A Three-Helix Minibinder on an Iron Oxygenase Ferredoxin Subunit

The target was the ferredoxin subunit of a non-heme iron oxygenase from Candidatus Bathyarchaeota archaeon, possibly one domain of a longer protein. Ferredoxins of this kind typically carry an iron-sulfur cluster and pass electrons to their partner oxygenase. The binder was a minibinder of 92 residues. Structures and outcomes alike came from a prediction model, and nothing here was measured in a laboratory.

Target sequence: MDAGVSLESGLIRVADTSEIAVGKTKKVTAGDIEVLVANVDGNFYALDSLCTHYGGDLSEGKLEGNILTCPIHGAKFDVTNGNVVSPPTEPLDRPEIENLPTYPLKIENHGIFIKIL

Starting binder sequence: SVAELEREFFRIMAEFFGLLARAMEENAGNEEAMTKLRTAQRRQSNVLKHYLEQIAPKPYTEEQKEILMRDAIKHARETLERLRRIIEEFSQ

Modelled complex:
Amino acid sequence: MDAGVSLESGLIRVADTSEIAVGKTKKVTAGDIEVLVANVDGNFYALDSLCTHYGGDLSEGKLEGNILTCPIHGAKFDVTNGNVVSPPTEPLDRPEIENLPTYPLKIENHGIFIKIL
Amino acid sequence: SVAELEREFFRIMAEFFGLLARAMEENAGNEEAMTKLRTAQRRQSNVLKHYLEQIAPKPYTEEQKEILMRDAIKHARETLERLRRIIEEFSQ
């Protein structure tokens, strides 16, 4: 099978929309990186899967609405744009961290395609 | 002491990156293994980057630095153990 590579340059098929229920995330491989795909009320978003603090696996975090909480030190991100909403709160508070990288995403025939830039 | 904790932190980093380099060489061409190895690399690099940018240069008290360093060491060790499991998974 075509291992997620589309006919268009830069688009990689990573999942079917049916694989990711509303309010859930799925970690997928796109090229040589791991990407997190989130379903927020039927809208799909793609972000780096690693928290920008200590590289915590965001697929193990909690998604509440559009806010994803890293399971390690509680950093919160808005999955619709990657922005930091709240810095880590442990073990001491408020170190500076970077926003999550995001990736363009396209839905075609129930396939989720991500463009790696 | 902070100095003792920093020595332990860098001992863990040295072991990690040494094992990583060997594992990447031995698993070149195994896409699944390389993806997992690169992910472990990125995690440990984030821990190291955080120390270099947000712990070491900041005017924390000795007590605060000890708290931060113990946390950094905990996560550096966890990532080292994760790397060892990856190596064992693909050594068969």

In the modelled complex, the binder laid its second and third helices against the target. Along helix 2, T39 hydrogen-bonded to target E34, R42 formed a salt bridge with D48, and R43 formed one with D57 while lying over L50 and G55. Further along, N46 hydrogen-bonded to the backbone of C51, V47 and H50 covered Y54, and K49 paired with E98. Helix 3 supplied I67 and L68 against P91 and L92, D71 hydrogen-bonded to H73, and H75 against Y54 and H73. The target surface was thus a mixture of acidic residues, exposed rings and prolines. Each trial below was compared with the template, meaning the best design up to that point.

Trial 1 made two replacements, Q54N in helix 2 and I67F in helix 3. The modelled interface deteriorated, and the template was kept. Q54 had lain against target E96; the shorter N54 made only slight contact with P95 and E96. F67 still rested on P91, as I67 had. The lost reach at 54 may have mattered, but the pair was not separated.

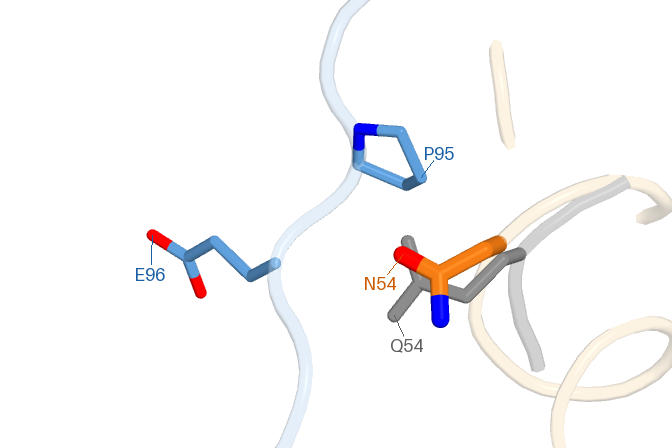
Q54N beside target residues P95 and E96, with the old side chain in gray, the new one orange and the target's residues blue. Each close-up shows one of several predicted models, with close polar atoms joined by dashes; the text follows the consensus of the predictions, so the two can differ.

Trial 2 tested N46Y, in the middle of helix 2. Computed binding went up by a large margin, and Y46 entered the template. N46 had hydrogen-bonded to the backbone of target C51 and touched Y54 and G55. Y46 gave up that bond and instead covered T52, Y54 and G55, while T39 lost its hydrogen bond to E34. The likely reason is that a large aromatic ring buries more surface beside Y54 than a small amide can.

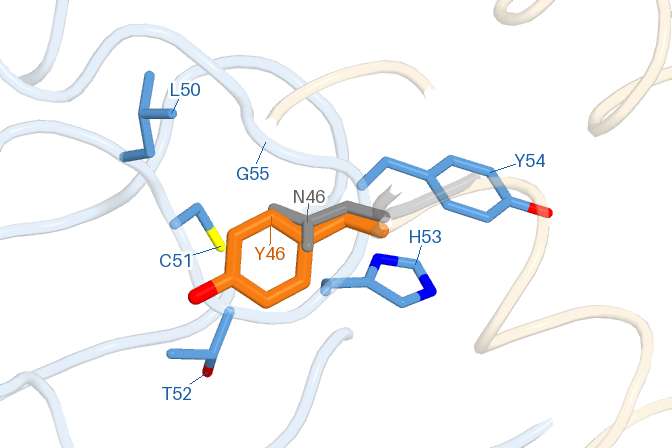
N46Y among target residues L50, C51, T52, H53, Y54 and G55.

Trial 3 tested K49M, also in helix 2. Computed binding hardly moved, so K49 stayed in the template. K49 had formed a salt bridge with target E98, whereas M49 had no steady partner. Y46 gained contact with L50, which may have offset the lost charge pairing.

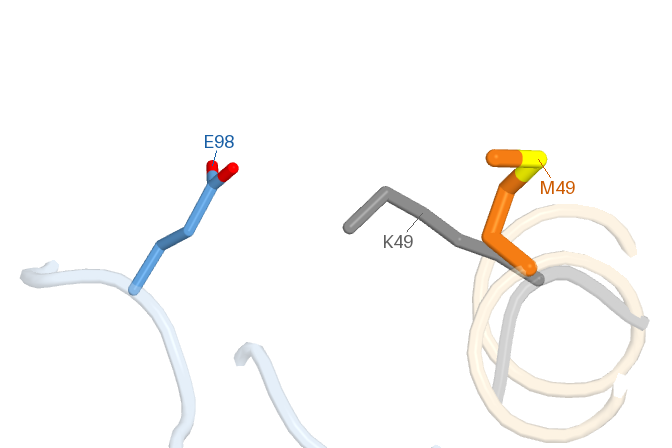
K49M beside target residue E98.

Trial 4 combined H50Y in helix 2 with R82E in helix 3. The modelled interface became worse, and neither replacement was adopted. Y50 kept all of H50's neighbors on the target, H53, Y54 and P95, and position 82 touched nothing before or after. T35 and T39 gained contacts with E34, and Y46 with L50, while Q54 lost P95. These contacts do not explain the decline.

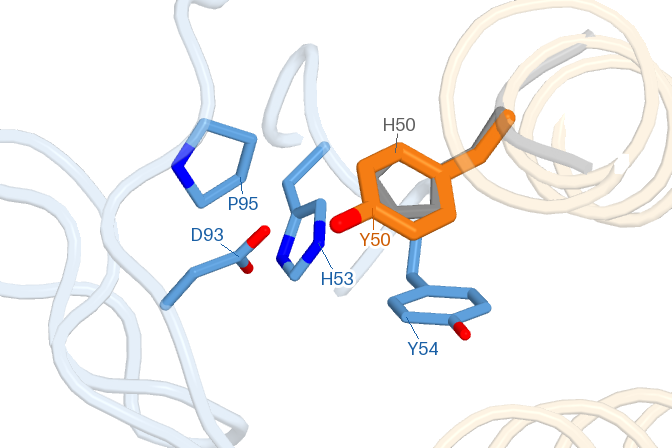
H50Y near target residues H53, Y54, D93 and P95.

Trial 5 tested R42E in helix 2. Computed binding fell steeply, and R42 was retained. R42 had paired with target D48 and lain over L50. The model gave no reliable placement for the E42 variant, so its contacts cannot be read. Charge offers a plausible reason: glutamate puts a negative group where the target already has one.

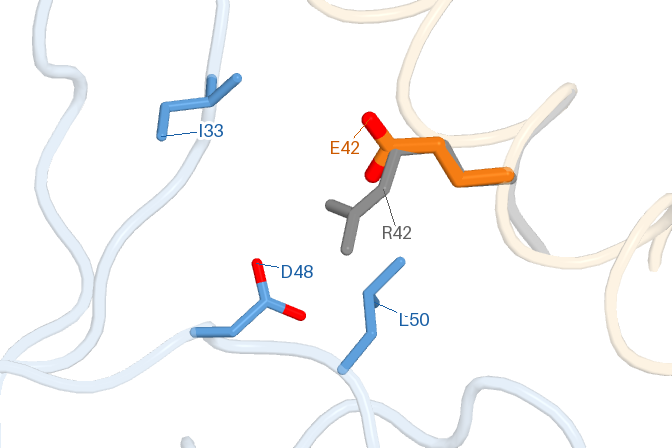
R42E, laid onto the earlier design's pose, near target residues I33, D48 and L50.

Trial 6 changed two neighbors in helix 2, R42K and R43L. The modelled interface deteriorated severely, leaving the template as it was. K42 preserved both the salt bridge with target D48 and the contact with L50, and L43 still covered L50 and G55 as R43 had. T39, however, lost its contact with L50. Position 43 had exchanged a charged, polar side chain for a greasy one, which may have hurt, though the trial cannot assign the loss to either replacement.

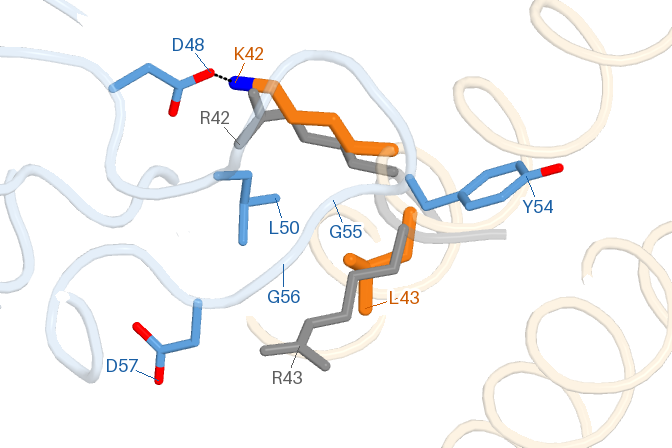
R42K and R43L near target residues D48, L50, Y54, G55, G56 and D57.

Trial 7 tested Y60R, in the loop leading to helix 3. The prediction was essentially level with the template, which remained unchanged. Y60 had hydrogen-bonded to target D93, and R60 formed a salt bridge with the same residue. One polar link replaced another, which fits the even result.

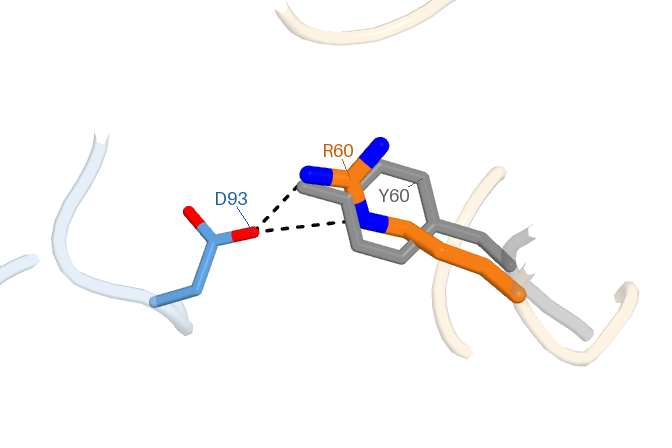
Y60R beside target residue D93.

Trial 8 paired K65R with H75Q, both in helix 3. Computed binding went up clearly, and both replacements were carried forward. Position 65 had no steady target contact in either form. Q75 kept H75's place against target Y54 and H73, and Y46 again reached L50. That added contact may have helped, but the gain belongs to the pair.

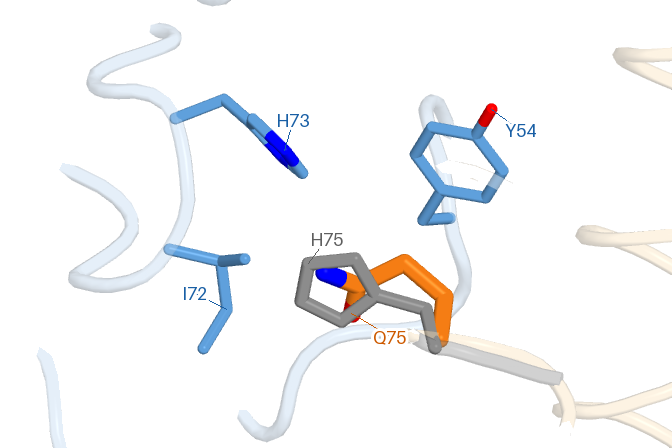
H75Q beside target residues Y54, I72 and H73.

Trial 9 brought together T35K and R43Y in helix 2. The result was a large drop in predicted binding, and the template stood. T35 had only grazed target residues T29, G31, D32 and E34, while R43 had covered L50 and G55 and hydrogen-bonded to the backbone of G55. No trustworthy pose emerged for the variant, so the cause remains open; losing R43's polar link is one possibility.

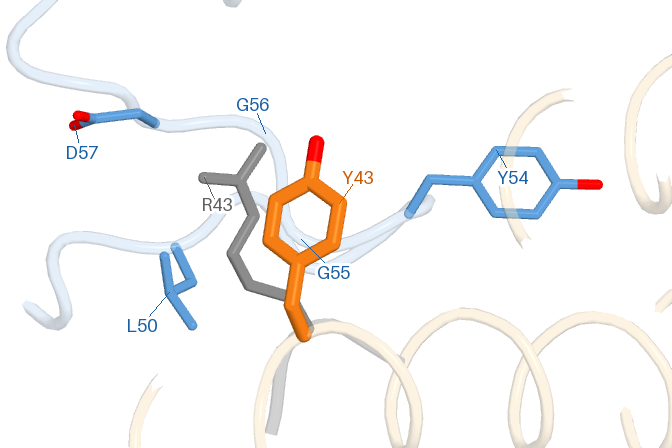
R43Y near target residues L50, Y54, G55, G56 and D57.

Trial 10 joined R38H in helix 2 to Q75V in helix 3. The modelled interface weakened, and R38 and Q75 both stayed. R38 had formed a salt bridge with target D32; H38 only brushed D32 and I33. V75 still touched Y54 but no longer H73. The shorter side chain at 38 probably could not sustain the charge pairing, although the change at 75 may also have contributed.

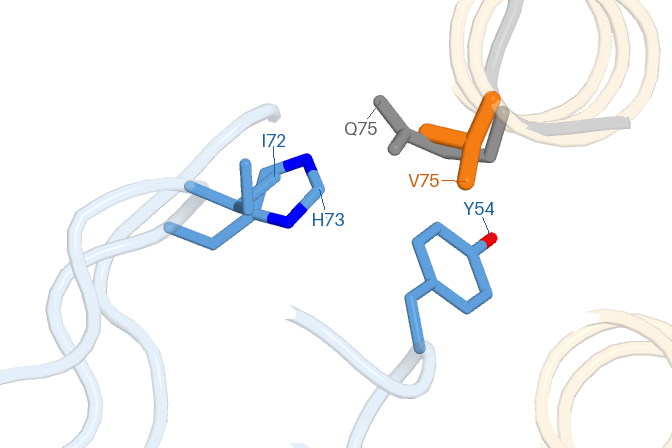
Q75V beside target residues Y54, I72 and H73.

Trial 11 tested A72V in helix 3. Computed binding dropped sharply, so A72 was kept. A72 had made only light contact with target Y54. V72 pressed against it more fully, and D71 gained a hydrogen bond to Y54. More contacts thus came with a much poorer prediction. Valine's extra bulk may have crowded a close approach, but the contacts alone do not show this.

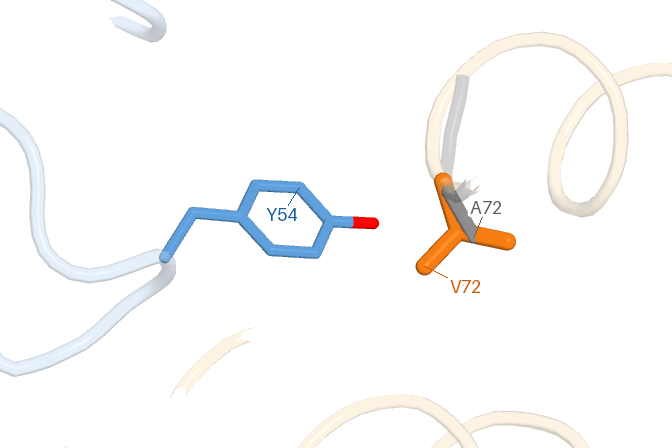
A72V beside target residue Y54.

Trial 12 put R43N and V47I together in helix 2. The modelled interface deteriorated, and neither change was taken up. N43 hydrogen-bonded to the backbone of target Y54 and G55 but lost R43's contact with L50. I47 held the same place against Y54 as V47. T35 gained D32 and I33, and Y60 gained L92. The shorter side chain at 43 covers less surface, a possible reason that the other gains did not make up for.

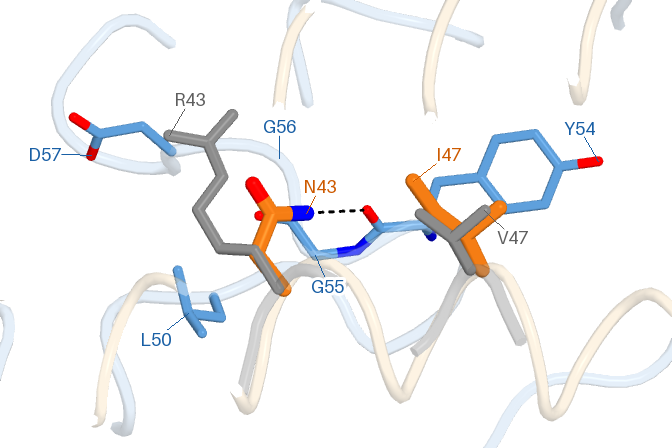
R43N and V47I near target residues L50, Y54, G55, G56 and D57.

Trial 13 combined T35V in helix 2 with R82Q in helix 3. Predicted binding improved plainly, and the template now carried V35 and Q82. T35's light touches became firmer contact between V35 and target T29, D32 and E34. Position 82 again had no steady contact. R43 lost both L50 and its hydrogen bond to the backbone of G55, yet the whole still scored higher. Valine's greater nonpolar surface is a reasonable explanation, though the two changes were not tested apart.

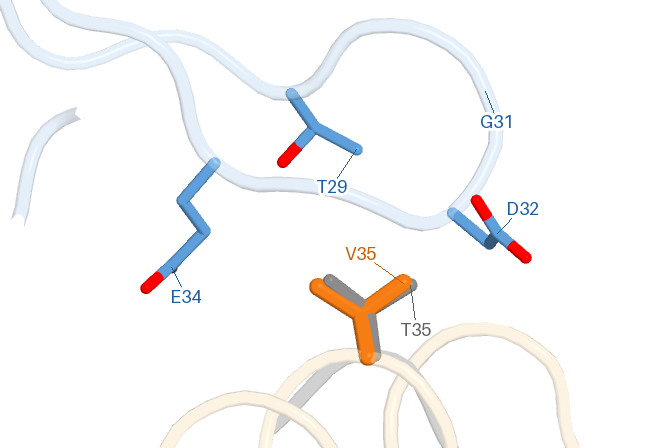
T35V near target residues T29, G31, D32 and E34.

Trial 14 made V35A and R43P, both in helix 2. Computed binding went down heavily, and the template was left alone. A35 merely skimmed target D32, while P43 touched L50 and G55. T39 exchanged its hydrogen bond to E34 for one to the backbone of D32 and lost L50. Proline tends to disrupt the middle of a helix, which could account for much of the damage, but the smaller side chain at 35 may have added to it.

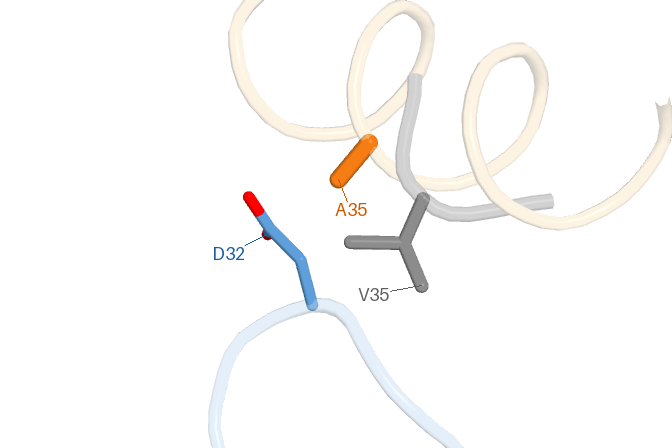
V35A beside target residue D32, with the old binder laid onto the new pose.

Trial 15 paired K49H in helix 2 with Q75D in helix 3. The modelled interface became far worse, and both older residues were retained. H49 lost the salt bridge with target E98, and D75 kept Y54 but lost H73. Since K49M had lost the same salt bridge at little cost, that loss alone seems an insufficient explanation. The acidic side chain at 75 is a suspect, not a proven cause.

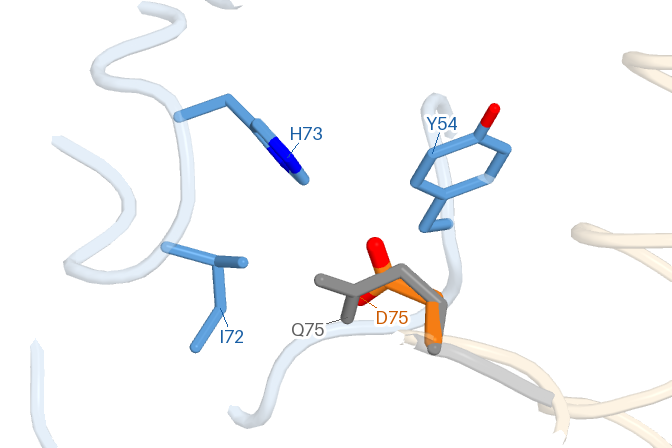
Q75D beside target residues Y54, I72 and H73.

Trial 16 joined R43Q in helix 2 to L68I in helix 3. Predicted binding declined, and the template held. Q43 covered target L50 and G55 and hydrogen-bonded to the backbone of G55, so it gained contacts. I68 kept L92 but lost P91, and I67 lost P91 as well. H50 gained a hydrogen bond to H53, and K58 a salt bridge with D93. The weaker cover over P91 may have outweighed these gains.

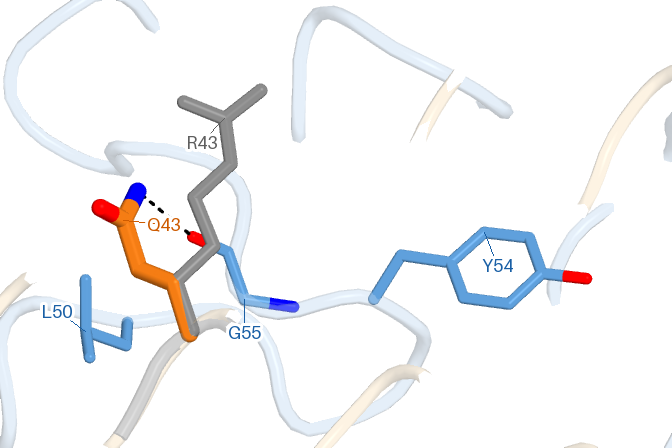
R43Q near target residues L50, Y54 and G55.

Trial 17 tested V35I with Q44M, both in helix 2. Computed binding stayed about where it was, so V35 and Q44 remained. I35 kept target D32 and E34 but lost T29, and position 44 had no steady contact in either form. One nonpolar side chain had replaced another at 35, consistent with the small effect.

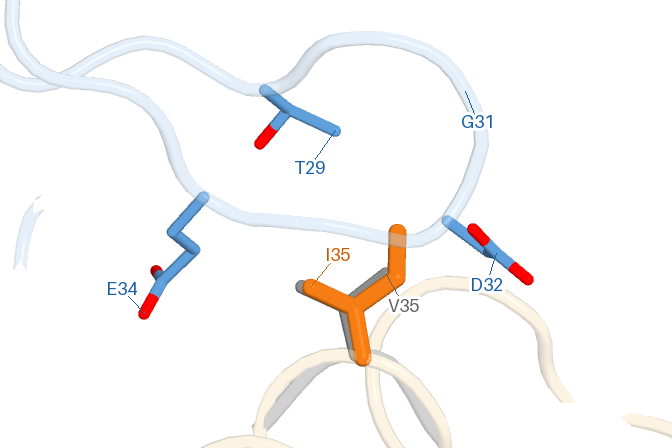
V35I near target residues T29, G31, D32 and E34.

Trial 18 tested H50F in helix 2. The prediction was nearly unchanged, and H50 stayed. F50 rested on the same target residues, H53, Y54 and P95. Y60 gained L92, while Q54 lost P95. Both side chains are flat and aromatic, which probably explains why they were so nearly interchangeable.

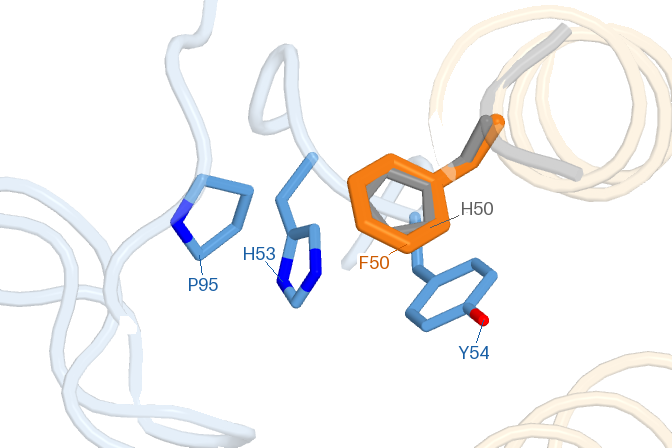
H50F beside target residues H53, Y54 and P95.

The best design overall was therefore the template from trial 13, carrying N46Y, K65R, H75Q, T35V and R82Q. Its modelled interface was far better than the starting one, and its pose was predicted with confidence.

Final binder sequence: SVAELEREFFRIMAEFFGLLARAMEENAGNEEAMVKLRTAQRRQSYVLKHYLEQIAPKPYTEEQREILMRDAIKQARETLEQLRRIIEEFSQ

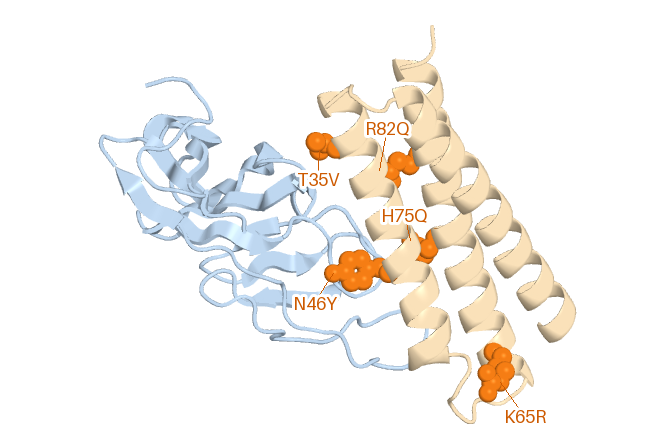
The whole final complex, with the target pale blue, the binder pale orange and the side chains that differ from the start shown as orange spheres.

For this target, the predictions favor a helix with a broad aromatic residue at its center. Y46, covering L50, T52, Y54 and G55, gave the largest gain and was tested alone. An aromatic side chain also suits position 50, where H and F were nearly equal; Y did worse, but only alongside another change.

The acidic patches favor basic partners. R42 facing D48 should not become acidic, and R38 facing D32 is best kept, though its replacement was tested only in a pair. R43 is also worth keeping: L, Y, N, P and Q all came with losses, but always beside a second change. K49's salt bridge with E98 appears dispensable, since M49 cost little. At position 60, either a hydrogen bond or a salt bridge to D93 served.

At position 35, a branched nonpolar residue, V or I, looks best, while K and A appeared only in losing pairs. On helix 3, A72 should stay small. Q75 is the preferred choice there, with V and D both found in weaker combinations, and I67 and L68 are sensible to retain over P91 and L92. Above all, added contacts are not enough: V72 gained them and still fared much worse in the prediction.